Student: The target is the protein secretion chaperonin CsaA from Gammaproteobacteria: MKDKTSFDSFSALDMRAGTIIKVEESKTSKPIWRMTIDLGPELGPRMSCGAYTNYNDLELQGIQVICIVNLDTMKMGHEKSEVLVLGVSDGSGRTIPLTTEKHVDNGEYVF

The starting minibinder is: MIYYLGNLEFDSDEGTLTYNTDDPELLEKIQDNIKWFMLVYGPLLDVDDPEDIKDFLQEKQIAVEDIIEEYENQ

The predicted pose of the binder on its target:
Amino acid sequence: MKDKTSFDSFSALDMRAGTIIKVEESKTSKPIWRMTIDLGPELGPRMSCGAYTNYNDLELQGIQVICIVNLDTMKMGHEKSEVLVLGVSDGSGRTIPLTTEKHVDNGEYVF
Amino acid sequence: MIYYLGNLEFDSDEGTLTYNTDDPELLEKIQDNIKWFMLVYGPLLDVDDPEDIKDFLQEKQIAVEDIIEEYENQ
């Protein structure tokens, strides 16, 4: 377990629900999924790359995900991630993205 | 084993990627990028395959050069 932290550390993160609207292979030595995520009218579309080796592109399109939107852009080769998509390990080391249990509007705040 | 490319250093026994610089502001920017990068790409890396490690470092070096260029032009 990590050390105790403050509620202000949690509040500093801007987290939003979004929908994956486009999935392409990244232009990297090991291709992964380059996703375009609709984060609603305020934020618009944002890019993120995720490994998701147990998913094809059609399985990822249309699902809602939870994103941190206020980190500096992560760069990888010539690709970039503007938002961090939250995920958990599936017990075999593969990443499962977190989702909303029911449909919500894109850009809704996570708390 | 320790692998190097430019100022990047990867320890294949520990699975750690670090960047060496005397500029603490630049270091902070690159370290945050490295932490997120390792979260995404770290699980894909075969630490027993030197060619995989070499490709991995090249992908990150490209990104580091871009970060440095932006930092120097701010």

Tutor: All structures and binding outcomes here are computed; none is measured.

Student: What do W36F, Y41F and A63Y do to the binder?

Tutor: Predicted affinity falls sharply. In helix 1, W36 lay against the target's L71, M74, S81, V83 and L84. The pose shifts, and F36 meets target K2 instead. F41 trades target I32 for M74, while Y63, in helix 2, loses alanine's contact with K75 and M76. The smaller ring at 36 or added bulk at 63 could be responsible.

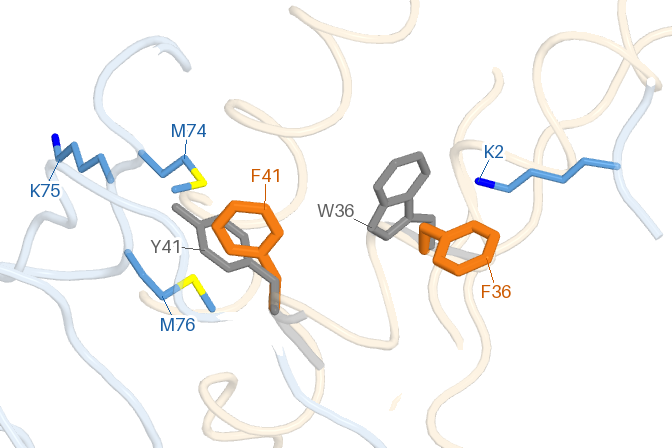
W36F and Y41F near target K2, M74, K75 and M76, with the old binder overlaid on the new pose (old side chains gray, new orange, target blue). In every panel, a dashed line is a polar contact in that particular model; the discussion ignores those that don't recur across predictions.

Student: And L44W with D52N?

Tutor: This mutant is a poorer predicted binder. L44 touched target A51 and made a backbone hydrogen bond to K30; W44 spreads over K30, P31, I32 and T53, bonding to P31's backbone instead. Neutral N52 gives up the salt bridge to target K30, which may outweigh the broader packing.

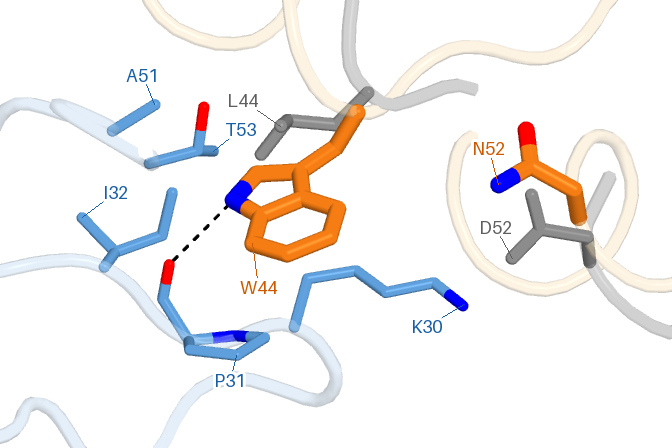
L44W and D52N beside target K30, P31, I32, A51 and T53.

Student: What about D55E and A63G?

Tutor: Predicted binding is improved, making this the incumbent. Position 55 only grazes target S29 either way, and glycine gives up alanine's packing against K75 and M76. Binder N33, however, gains a hydrogen bond to K75's backbone. Removing the methyl may let the helices settle closer, though neither mutation is isolated.

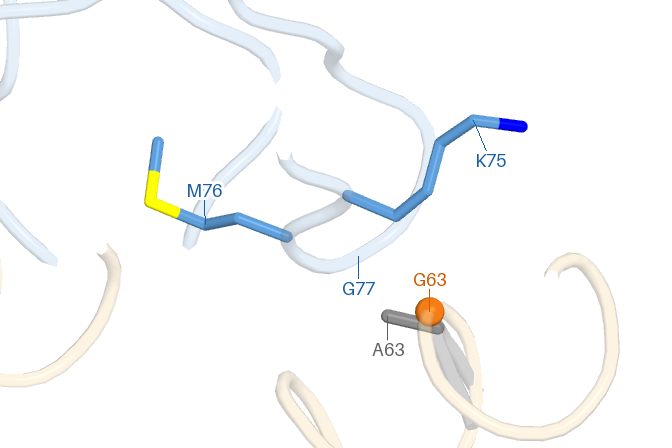
A63G beside target K75, M76 and G77.

Student: Suppose the incumbent takes L44S and E59S?

Tutor: The calculation disfavors that. Both serines keep their backbone hydrogen bonds, but S44 loses target I32 and A51, and S59, in helix 2, loses T28 and S29. Serine seems too short to cover either patch.

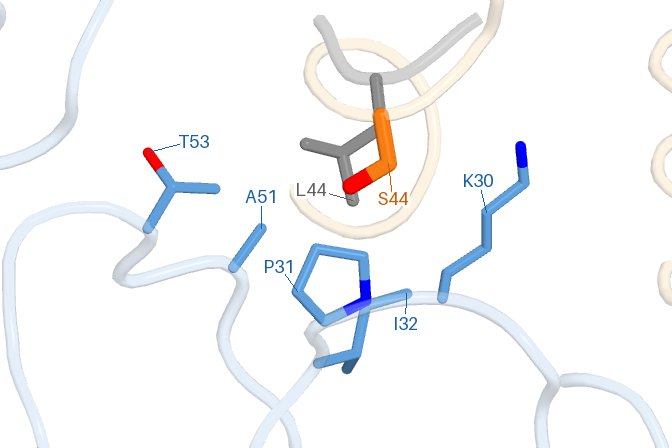
L44S beside target K30, P31, I32, A51 and T53.

Student: How do E59L and D66E fare?

Tutor: Predicted affinity rises, and both are carried forward. L59 gives up the hydrogen bond to target S29 but rests against T28 and G77, keeping the backbone bond to G77. D66 scarcely reached target K75, whereas the longer E66 forms a salt bridge. Either change could supply the gain.

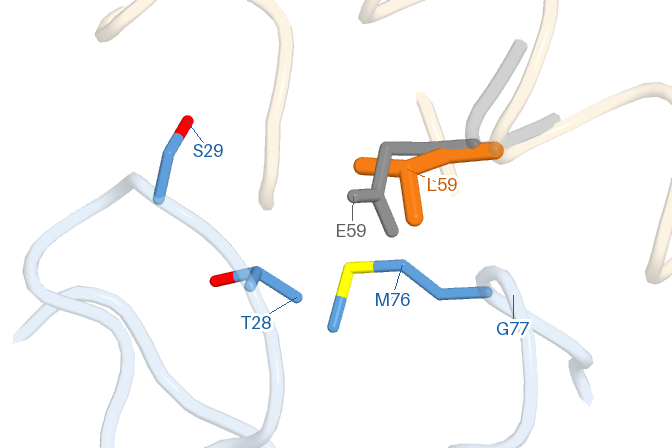
E59L beside target T28, S29, M76 and G77.

Student: What happens with N33L and W36M?

Tutor: Predicted binding is greatly reduced. Leucine cannot make N33's hydrogen bonds to the target backbone at T73 and K75. M36 keeps target L71 and M74 but loses S81, V83 and L84, so a flexible chain appears a poor substitute for the broad ring.

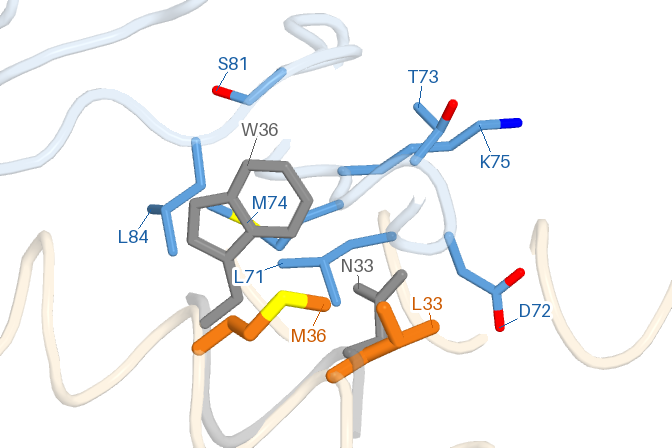
W36M and N33L among target L71, D72, T73, M74, K75, S81 and L84.

Student: And L59F plus I62P?

Tutor: The result is a far poorer predicted binder, in a different pose. F59 moves from target T28 and G77 to D72 and M74, and P62 loses isoleucine's contact with G77 and H78. Proline lacks a backbone NH and may distort helix 2.

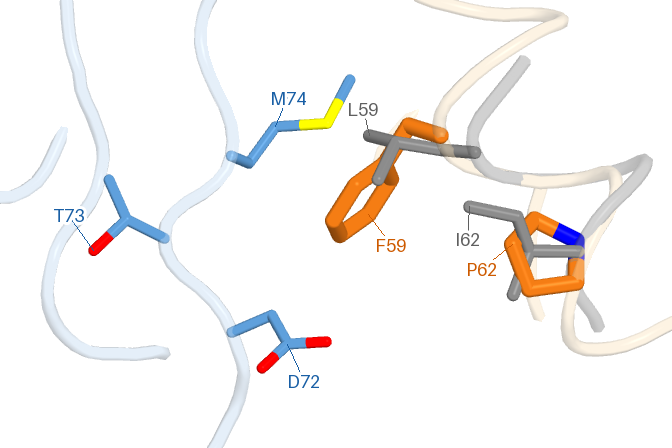
L59F and I62P near target D72, T73 and M74, with the old binder overlaid on the new pose.

Student: What about D32N, W36M and Y41L together?

Tutor: Predicted affinity falls. Binder position 32 has no stable contact before or after. M36 again misses target S81, V83 and L84, while L41 keeps I32 but exchanges K30 for M76. Losing the two aromatic rings is the likelier cause.

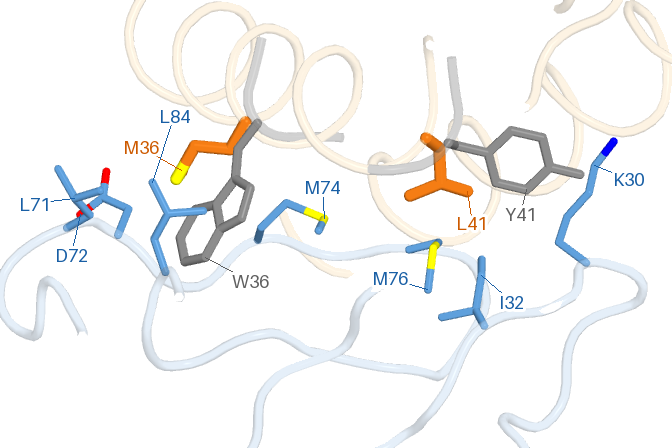
W36M and Y41L among target K30, I32, L71, D72, M74, M76 and L84.

Student: How does I62Q with E66V compare?

Tutor: It is strongly disfavored by the calculation, which cannot place the binder reliably. I62 touched target G77 and H78, and E66 paired with K75. Valine cannot form that salt bridge and suits helices poorly, but any explanation is tentative.

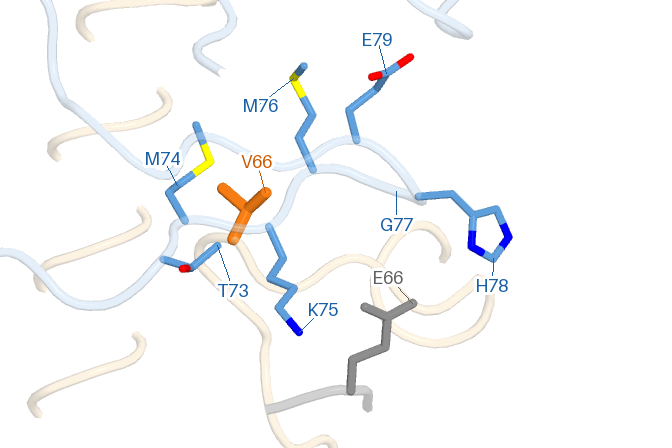
E66V near target T73 through E79, with the mutant overlaid on the earlier design's pose.

Student: What do D46N, K60Q and I62T give?

Tutor: A better predicted binder, which becomes the incumbent. Loop position 46 makes no lasting contact either way, and Q60 loses lysine's hydrogen bond to the target's K75 backbone. T62, branched like isoleucine, still meets G77 and H78, and binder V40 gains target G50. These contacts do not clearly explain the improvement.

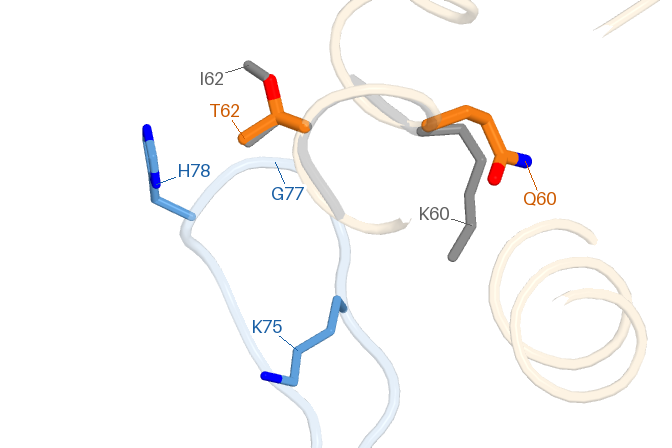
I62T and K60Q beside target K75, G77 and H78.

Student: What if L44S is paired with L59F?

Tutor: Predicted binding drops steeply. S44 keeps its backbone bond but sheds leucine's packing against target K30, P31, I32 and A51. F59 retains leucine's contacts, yet the binder's K29 and E66 lose their salt bridges to target D72 and K75. A hollow at 44 and extra bulk at 59 may unseat the helices.

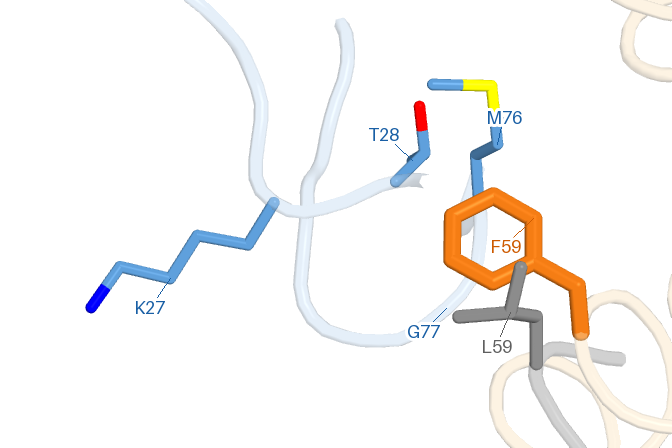
L59F beside target K27, T28, M76 and G77.

Student: And L39H, L44F and I67M?

Tutor: Predicted affinity is lower. H39 loses a marginal contact with target L84, and M67 touches K75 as isoleucine did. F44 reaches target T53 but loses I32, as does binder Y41. Leucine's shape may matter more here than sheer hydrophobic size.

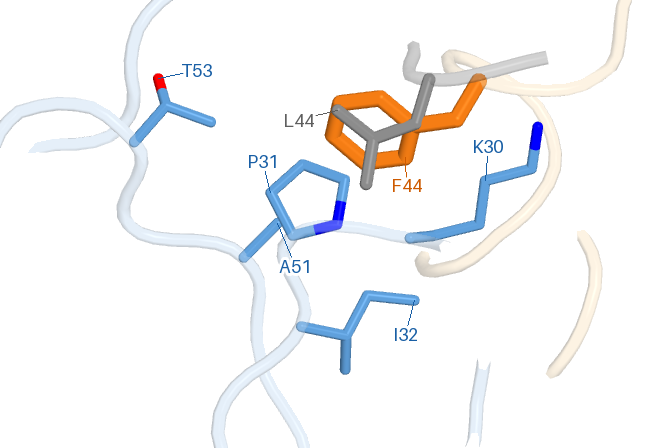
L44F beside target K30, P31, I32, A51 and T53.

Student: What comes of V40Q, E55S and G63Y?

Tutor: The mutant is heavily disfavored, with no dependable predicted arrangement. V40 sat against target I32 and G50, E55 hydrogen-bonded to S29, and G63 lay close to K75 and G77. A polar group at 40, shorter reach at 55 or crowding at 63 could each hurt.

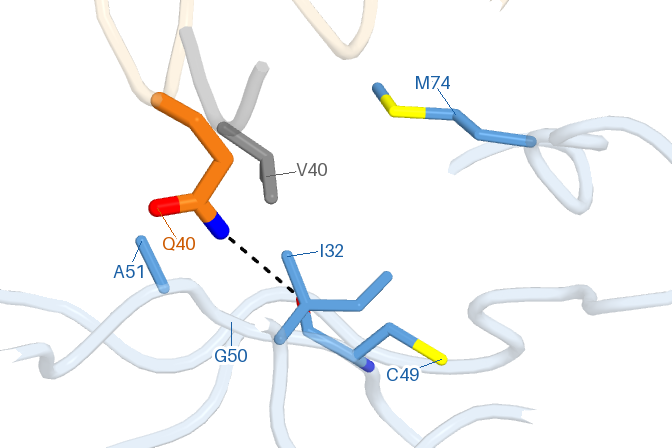
V40Q beside target I32, C49, G50, A51 and M74.

Student: How about N33L with F37L?

Tutor: Predicted binding is much reduced. L33 touches target D72, T73 and M74 but forfeits the hydrogen bond to K75's backbone. L37 meets target M74 and M76 as phenylalanine did, though without a flat face for the methionines. Both mutants carrying N33L fare badly, suggesting the amide matters.

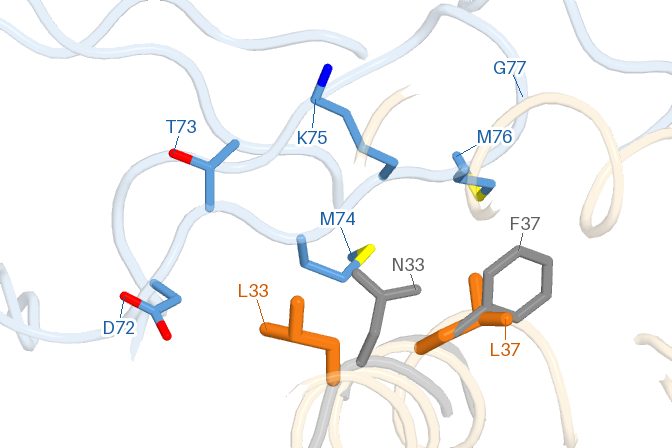
F37L and N33L beside target D72 through G77.

Student: And F37N with E55K?

Tutor: This is a much poorer predicted binder. N37 stays beside target M74 and M76 and even bonds to K75's backbone, but a polar amide probably suits those methionines less than a ring. K55 loses the hydrogen bond to target S29 and brings positive charge toward the K30 loop.

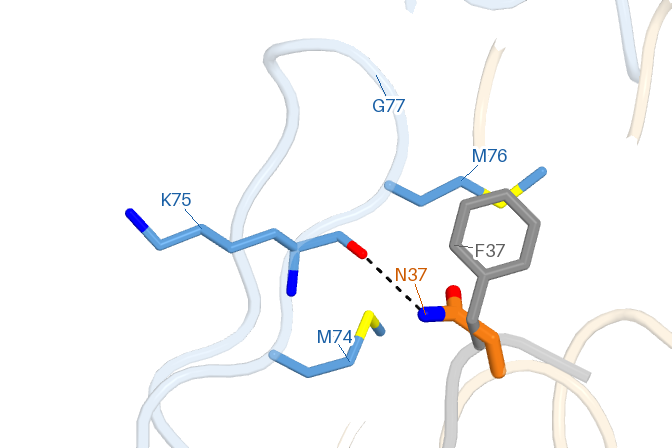
F37N beside target M74, K75, M76 and G77.

Student: What about W36L and L44D?

Tutor: Predicted affinity falls a long way. Of tryptophan's target partners, L36 keeps only M74. D44 hydrogen-bonds to target T53 and still touches A51, but leaves K30, P31 and I32. Both mutations remove hydrophobic cover, which the new bond apparently cannot repay.

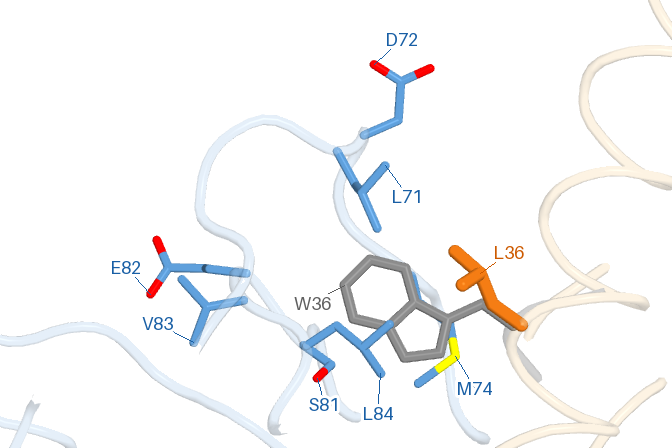
W36L among target L71, D72, M74 and S81 through L84.

Student: Which design is best overall?

Tutor: The incumbent carrying D46N, D55E, E59L, K60Q, I62T, A63G and D66E. It is a far better predicted binder than the start, with a confidently modelled interface: MIYYLGNLEFDSDEGTLTYNTDDPELLEKIQDNIKWFMLVYGPLLNVDDPEDIKEFLQLQQTGVEEIIEEYENQ

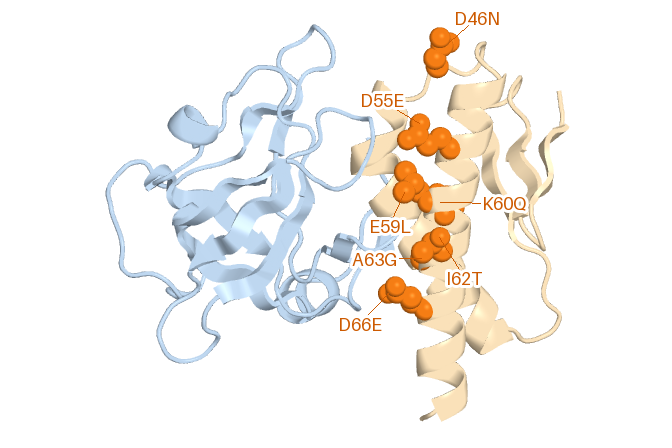
The final complex, with the target pale blue, the binder pale orange and side chains that differ from the start as orange spheres.

Student: So what does this target want from a binder?

Tutor: The predictions favor a hydrophobic face on helix 1: W36 across the target's L71, M74, S81, V83 and L84, F37 against M74 and M76, and V40, Y41 and L44 around I32. Beside them, N33 offers an amide to the target's K75 backbone.

On helix 2, they favor leucine at 59, threonine at 62 and glycine at 63 along the target loop around G77. Charged and polar side chains complete the interface: binder D52 pairs with target K30, E55 with S29, E66 and E70 with K75, and helix 1's K29 with D72.

The calculation disfavors mutants that shrink W36 or F37, make N33 hydrophobic, swap L44 for a polar or aromatic residue, put aromatic bulk at 59 or 63, or insert proline at 62. Since the mutations always come in groups, each single-position preference remains an inference.